The target is an sce7726 family protein from Pseudomonadota, or possibly one domain of it.

Target sequence: MRKTKIDSSTADMEIRSALHKKIIKNHQKGNDTLIINELGLAHGRNRIDVAVLDKHIHGYEIKSSKDTLARLSGQLNEYKKSLQKLTIVTAENHLAEILNNTPVWCGVTLAIKGPRGGITFKTIRRALLNPSADAFSIAHLLWRNETLQILKNNGINGHDLSGARKSLYLKLVDLLTINELVSNIKLYFRAREDWRVDLQPFENDD

The binder was a nanobody, numbered here sequentially along its chain.

Starting sequence: QVQLVESGGGLVQAGGSLRLSCAASGSSVSTLGLGWYRQAPGKQRELVAAILVGVPSVYADSVKGRFTLSRDNAKNTVYLQMNSLKPEDTAVYYCNVLEDPRYWGQGTQVTVSS

Predicted structure:
Amino acid sequence: MRKTKIDSSTADMEIRSALHKKIIKNHQKGNDTLIINELGLAHGRNRIDVAVLDKHIHGYEIKSSKDTLARLSGQLNEYKKSLQKLTIVTAENHLAEILNNTPVWCGVTLAIKGPRGGITFKTIRRALLNPSADAFSIAHLLWRNETLQILKNNGINGHDLSGARKSLYLKLVDLLTINELVSNIKLYFRAREDWRVDLQPFENDD
Amino acid sequence: QVQLVESGGGLVQAGGSLRLSCAASGSSVSTLGLGWYRQAPGKQRELVAAILVGVPSVYADSVKGRFTLSRDNAKNTVYLQMNSLKPEDTAVYYCNVLEDPRYWGQGTQVTVSS
Repeated sequence: MRKTKIDSSTADMEIRSALHKKIIKNHQKGNDTLIINELGLAHGRNRIDVAVLDKHIHGYEIKSSKDTLARLSGQLNEYKKSLQKLTIVTAENHLAEILNNTPVWCGVTLAIKGPRGGITFKTIRRALLNPSADAFSIAHLLWRNETLQILKNNGINGHDLSGARKSLYLKLVDLLTINELVSNIKLYFRAREDWRVDLQPFENDD
Repeated sequence: QVQLVESGGGLVQAGGSLRLSCAASGSSVSTLGLGWYRQAPGKQRELVAAILVGVPSVYADSVKGRFTLSRDNAKNTVYLQMNSLKPEDTAVYYCNVLEDPRYWGQGTQVTVSS
């Protein structure tokens, strides 16, 4: 494959690097921000390119000039369940199609390669809170043992802690507000020693 | 708070032209990313053209080469020039801010007869 595309296209790796630098710089001032690469959603059926956990779970999906948008509809269906905010970071060639095929709450950011080769970003559509965010789907970010510990910490006794992972998530979302759930997810994600390897590109968690 | 009012719709024969206007108040069109959207009966609203700040305008494939955006800062208005109109362009056309397109006006009806 030749990397000599000249039409203002930007390779996925350049956009990822610039996005990480911008996110890290903007959030380094607060010690309460967690940045996760390739976060698995729906027990690894989908992965979001970058997740930023601050007050909300905010996913960033990168669409470089080399990507197709064939998977976008399916990706959006999964992302809208597990993310409170979503931003598509796109090269110019996809901008019209992305704006047309994403909900109004979904942010759209244009990645622009400048004359000196650096990547800058321009917000085209602001990310809003996802009205369809589903606390049950968000709970699936937690491992079973983490879910058990949260239930115990919130006064659920041992008799109610038996059962399949699905029933535990249901108890958890019945107990906690979505904000409390996100706070607990951040806590346990910080406690993981190697959170990148707990999910594979395929369905290890199922 | 920006207010946007669409106008310029009407009935036109296929192959004809119309110019739609999006008049803004409460903010300058020179600082706004604005989109023209359309909705035909029974279809979802779709973006057809967007005028951006500091970057080239974008167009849906179905209208490229036929539709052109422009900005008149003195009148605080964005225009959508629609040429070579087809019956498939029949829709209510809306103007909205790209950054936060949650609220919609009445739109302007464009009807293209065969």

The site on the target combines a helical surface (Glu92, Leu95, Ala96, Leu99, Asn100), strand residues (Leu110, Ile112, Lys122 through Arg125) and loop residues (Val104, Arg126, Leu128).

All structures and binding changes below are computational predictions, not observations. Each trial was compared with the working design, the best so far, and only replacements that improved on it were kept.

## Trial 1: P101Q

Judged against the starting design, the P101Q variant's predicted hold on the target was looser. Pro101, in the binder's CDR3 loop, had rested against the target's Val104 and Arg125. With glutamine, no reliable binding arrangement emerged. Proline's ring restrains the backbone, so the loop may have depended on that shape.

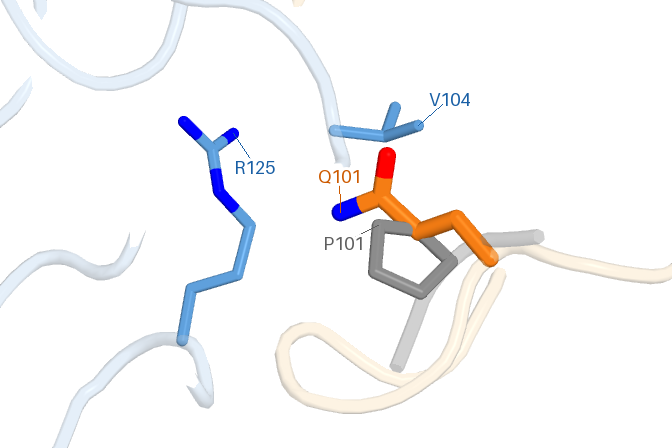
P101Q overlaid on the earlier pose near Val104 and Arg125, with the old side chain gray, the new one orange and target residues blue. Dashes in these pictures mark polar contacts in a single prediction; some don't hold up in repeat predictions, and the text doesn't count them.

## Trial 2: Y59R and E99F

According to the model, Y59R with E99F likely diminished binding greatly. The binder's Tyr59, in CDR2, had only grazed the target's Ala96, while Glu99, in CDR3, had formed backbone-to-backbone hydrogen bonds with the target's Ile124 and Arg126. The variant could not be placed reliably, and either the added charge or the bulky ring might have been responsible.

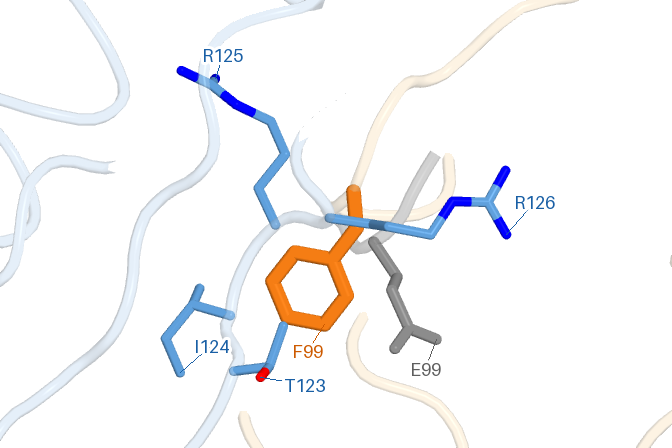
E99F overlaid on the earlier pose beside the target's Thr123 through Arg126.

## Trial 3: L98E

With L98E, the binder's predicted hold loosened sharply. Leu98, in CDR3, had lain against the target's Ile124, a pairing of two hydrophobic side chains. Glutamate's position was uncertain, but a charge is costly to bury against such a surface.

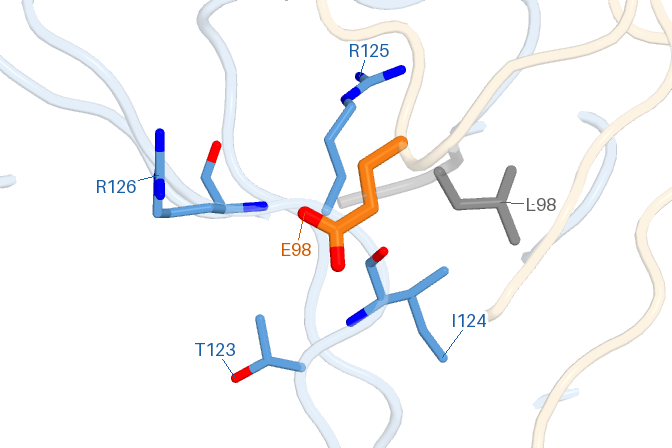
L98E overlaid on the earlier pose near the target's Thr123 through Arg126.

## Trial 4: L52G

By the model's reckoning, the L52G variant was a much weaker binder than the working design. Leu52, in CDR2, had also leaned on the target's Ile124. Glycine removes the side chain and frees the backbone, and either effect could explain why no clear binding mode remained.

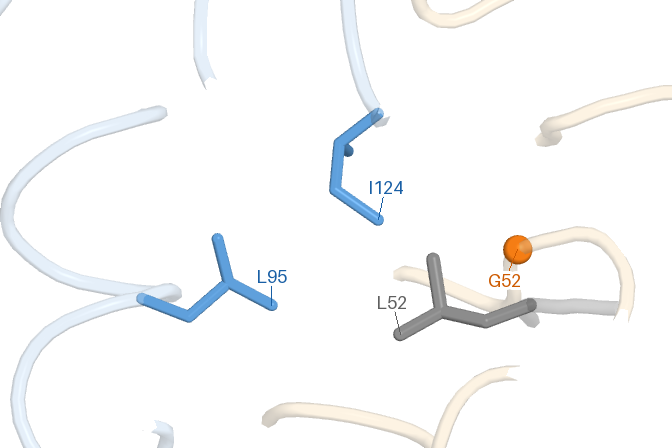
L52G with the target's Leu95 and Ile124.

## Trial 5: V53Q and R102Y

V53Q and R102Y together severely compromised predicted affinity. The binder's Val53, in CDR2, had made a backbone hydrogen bond to the target's Lys122, and Arg102, in CDR3, had nestled against the target's Leu128. The new contacts were unresolved, and neither replacement could be singled out.

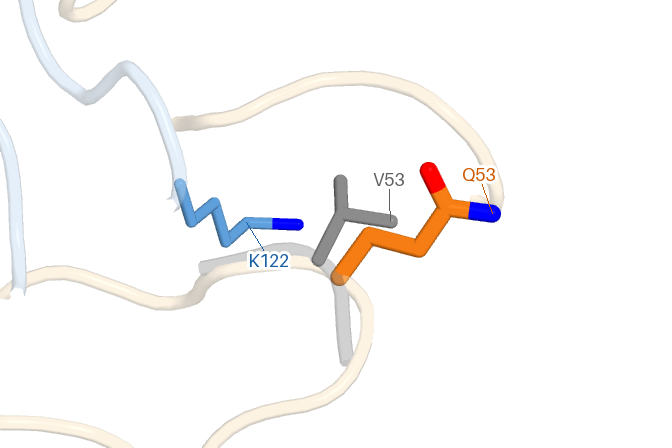
V53Q beside the target's Lys122.

## Trial 6: V58Y and P101I

Against the working design, the variant with V58Y and P101I had a far looser computed hold. The binder's Val58, in CDR2, had sat against Ala96 on the target's helix, where tyrosine may have been too large. Isoleucine also removed the Pro101 ring from beside the target's Val104 and Arg125. With no dependable structure, both explanations stayed open.

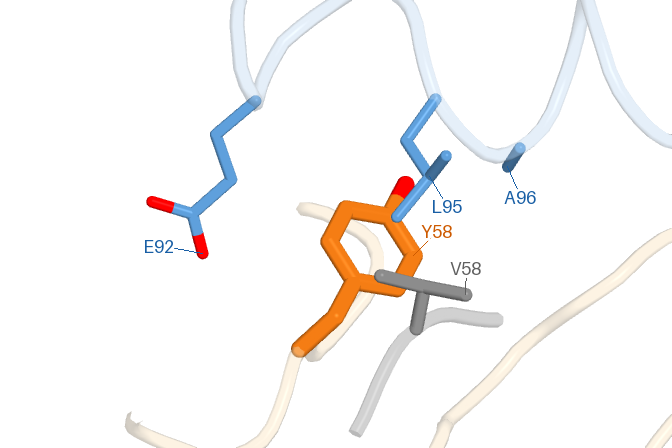
V58Y near the target's Glu92, Leu95 and Ala96.

## Trial 7: L98Y

The model indicated that L98Y likely cost a great deal of binding. Tyrosine offers plenty of nonpolar surface, yet no convincing contact succeeded the one between leucine and the target's Ile124. Size and shape seemed to matter here as well as hydrophobicity.

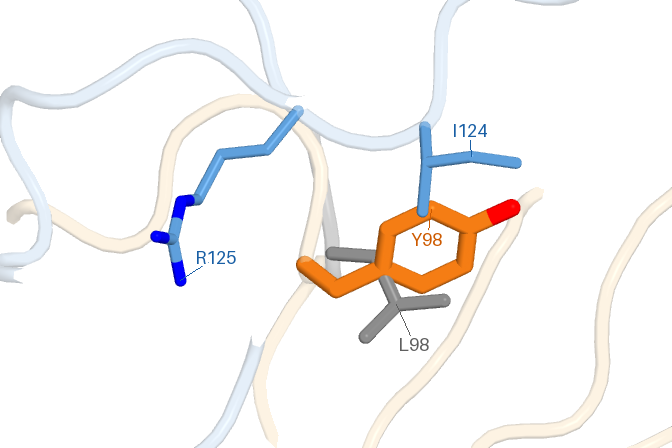
L98Y beside the target's Ile124 and Arg125.

## Trial 8: L52P and L98Y

With L52P and L98Y, the modelled hold slackened greatly. Both binder leucines that met the target's Ile124 were gone, and the binder's placement became uncertain. L98Y had been very damaging alone, so this revealed little about the proline.

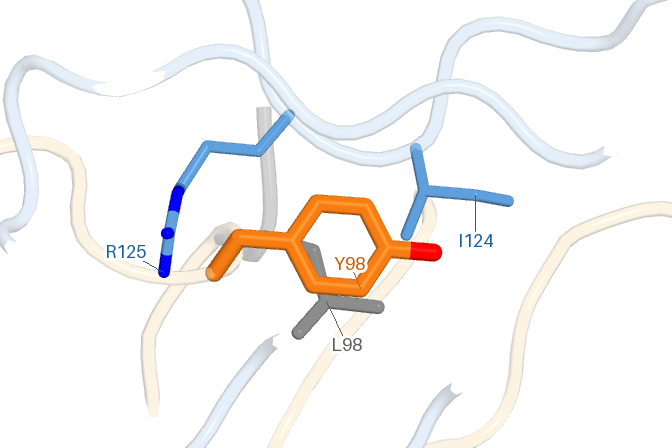
L98Y overlaid on the earlier pose beside the target's Ile124 and Arg125.

## Trial 9: L98K

The L98K variant was predicted to bind far more weakly than the working design. Leucine's contact with the target's Ile124 gave way to no settled arrangement. Both signs of charge had now fared badly here, suggesting a need for a nonpolar side chain.

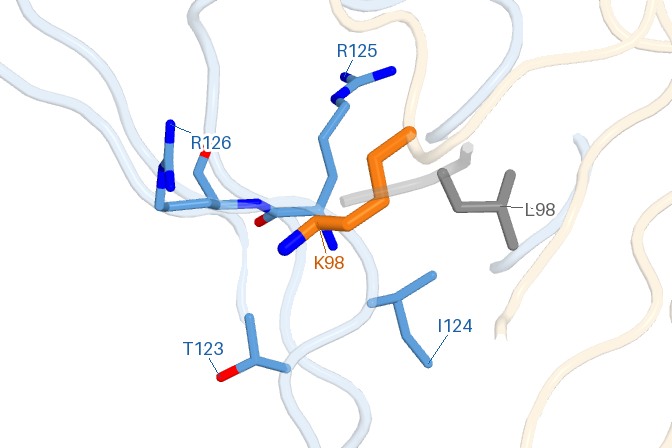
L98K overlaid on the earlier pose near the target's Thr123 through Arg126.

## Trial 10: P56Y and R102Y

P56Y with R102Y sharply reduced computed affinity. The binder's Pro56, in CDR2, had only brushed the target's Glu92, though it may have shaped its loop. Arg102 had touched the target's Leu128. Neither tyrosine could be located with confidence. R102Y had now appeared in two poor pairs, which made it suspect without isolating it.

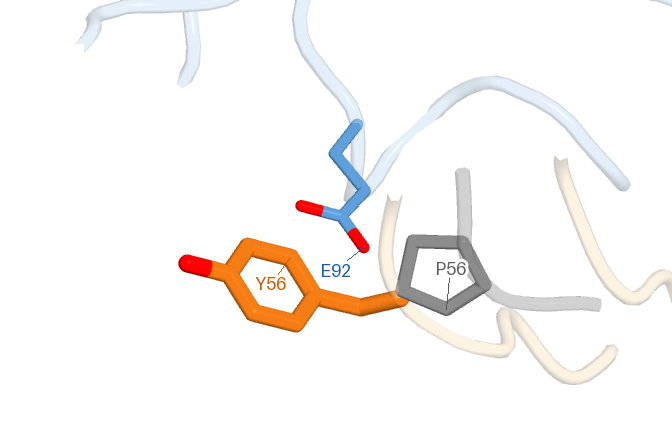
P56Y near the target's Glu92.

## Trial 11: L98H

Compared with the working design, the L98H variant's predicted grip was much looser. Histidine put a flat, polar ring where leucine had met the target's Ile124, and no trustworthy complex resulted. A branched aliphatic side chain again appeared the better match.

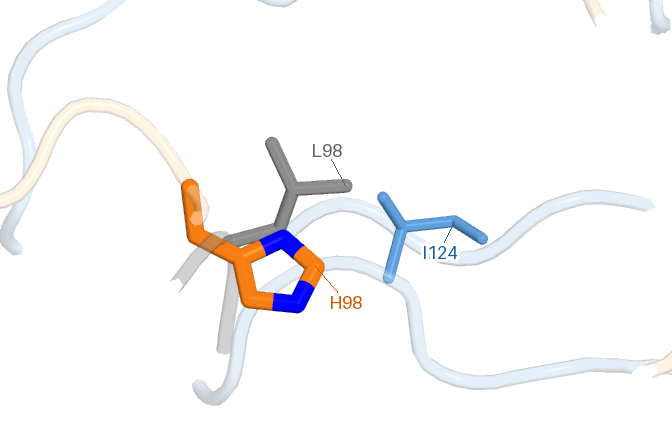
L98H beside the target's Ile124.

## Trial 12: L52R and L98P

By the model's account, L52R with L98P likely weakened binding severely. The binder's two leucines on the target's Ile124 became a charged residue and a backbone-restricting one. The new contacts were undetermined, and either change could have disturbed this hydrophobic patch.

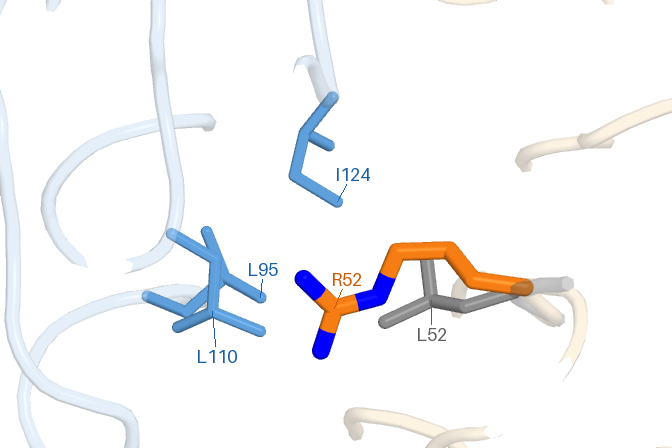
L52R overlaid on the earlier pose near the target's Leu95, Leu110 and Ile124.

## Trial 13: Y59F and P101L

With Y59F and P101L, the predicted hold loosened. Phenylalanine removed only a hydroxyl from the binder residue that skimmed the target's Ala96, while leucine displaced the proline beside the target's Val104 and Arg125. No clear structure emerged. Losing proline was a plausible cause, given P101Q, but the pair could not establish it.

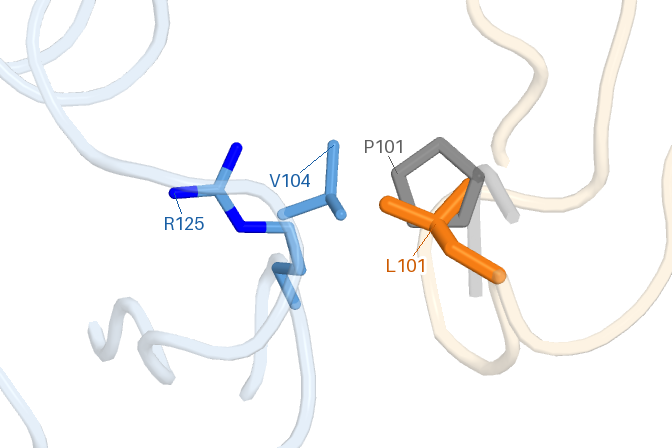
P101L beside the target's Val104 and Arg125.

## Trial 14: V53P

In the model's estimate, the V53P variant was a far weaker binder than the working design, and its position on the target was unclear. Proline lacks a backbone NH and restricts the chain, so it may have disrupted the hydrogen bond that Val53 made with the target's Lys122.

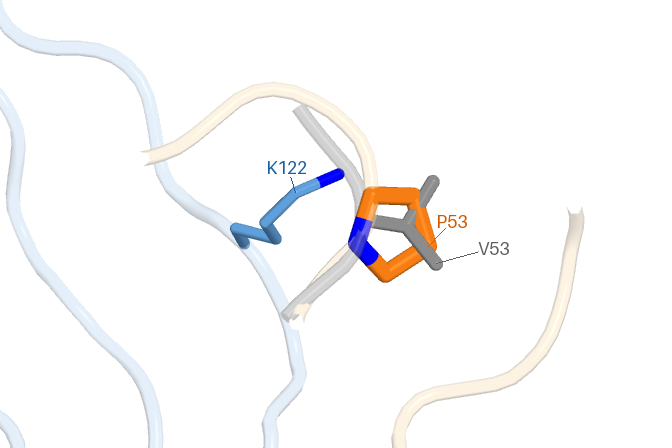
V53P beside the target's Lys122.

## Trial 15: Y59R and P101K

Y59R and P101K heavily compromised predicted affinity, leaving no well-defined interface. They added positive charges where the binder had approached the target's Ala96, and its Val104 and Arg125. Repulsion from Arg125 or loss of the proline ring could have contributed, but Y59R had also featured in an earlier large loss.

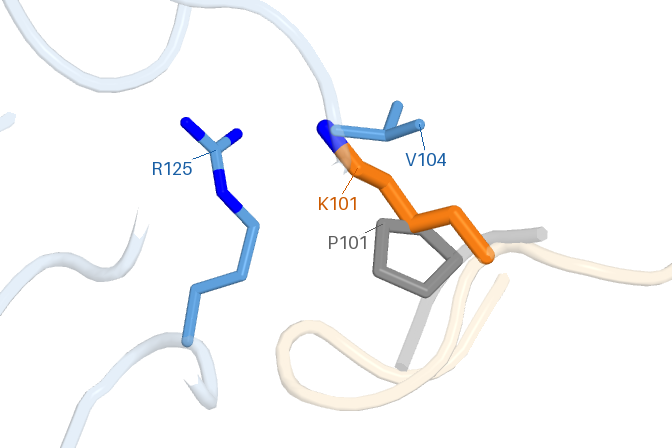
P101K overlaid on the earlier pose beside the target's Val104 and Arg125.

## Trial 16: G33D and E99P

Judged against the working design, the variant with G33D and E99P had a much looser modelled hold. The binder's Gly33, in CDR1, had made no consistent target contact, whereas Glu99 had paired its backbone with the target's Ile124 and Arg126. Proline cannot donate a backbone hydrogen bond and may have broken that pairing, though the unresolved structure left the aspartate's role unknown.

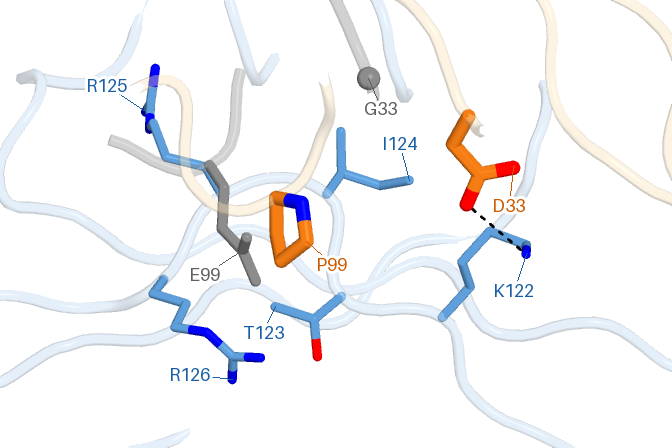
E99P and G33D near the target's Lys122 through Arg126.

## Trial 17: Y59S and E99I

According to the model, Y59S with E99I likely enhanced binding, and both entered the working design. The binder's Ser59 only grazed the target's Ala96, as tyrosine had. Ile99 kept the backbone hydrogen bonds to the target's Ile124 and Arg126 and added packing against Thr123, Arg125 and Arg126. The binder's Val55, in CDR2, also gained contact with the target's Ile112.

Isoleucine favors a strand-like backbone and can lie along the nonpolar stems of arginines, which may explain the gain, although neither replacement was tested alone. Phenylalanine here had fared poorly alongside Y59R, so not every hydrophobic residue can be assumed to fit.

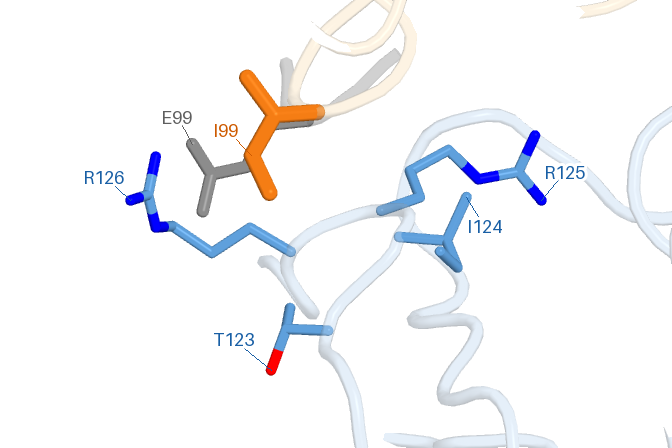
E99I beside the target's Thr123 through Arg126.

## Trial 18: G33D

With G33D, the binder's predicted hold tightened greatly, and the replacement was kept. Where glycine had offered no lasting contact, Asp33 formed a salt bridge with the target's Lys122. That charge pairing probably drove the gain, even as the binder's Leu52 lost contact with the target's Ile124.

The same replacement had accompanied a large loss when paired with E99P. This pointed toward the proline as the earlier problem, though the two variants also differed at binder position 59.

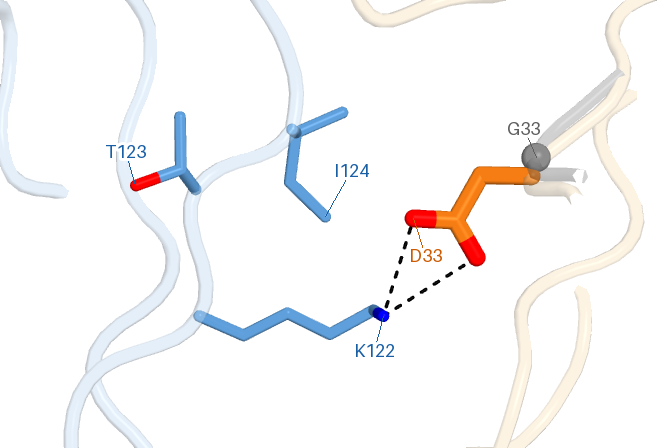
G33D near the target's Lys122, Thr123 and Ile124.

## What the target wants

The best design carried G33D, Y59S and E99I. It was predicted to bind far better than the start, with a confidently modelled interface.

Final sequence: QVQLVESGGGLVQAGGSLRLSCAASGSSVSTLDLGWYRQAPGKQRELVAAILVGVPSVSADSVKGRFTLSRDNAKNTVYLQMNSLKPEDTAVYYCNVLIDPRYWGQGTQVTVSS

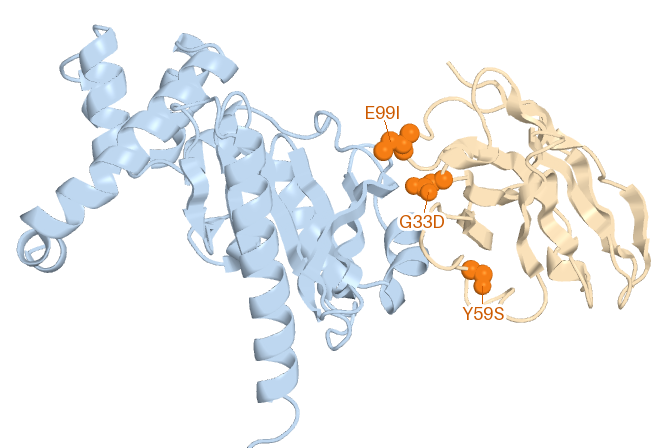
The final complex, with the target pale blue, the binder pale orange and side chains that differ from the start as orange spheres.

The predictions favor a CDR3 that runs along the target's strand. That means leucine at binder position 98 against the target's Ile124, and a residue at 99 that preserves the backbone hydrogen bonds, with isoleucine the best seen. The binder's Pro101 and Arg102 rested on the target's Arg125 and Leu128. They also favor acidic partners for the target's basic residues: Asp33 for Lys122 and the unchanged Asp100 for Arg126.

On the target's nonpolar surfaces, the best design used aliphatic side chains: Val55 against Leu110 and Ile112, Val58 against Leu95 and Ala96, and framework Leu47 against Leu99. Backbone hydrogen bonds linked the binder's Leu47 to Asn100 and its Val53 to Lys122.

The predictions argue against charged or aromatic residues at binder position 98, glycine at 52, proline at 53 and probably 99, and giving up the proline at 101.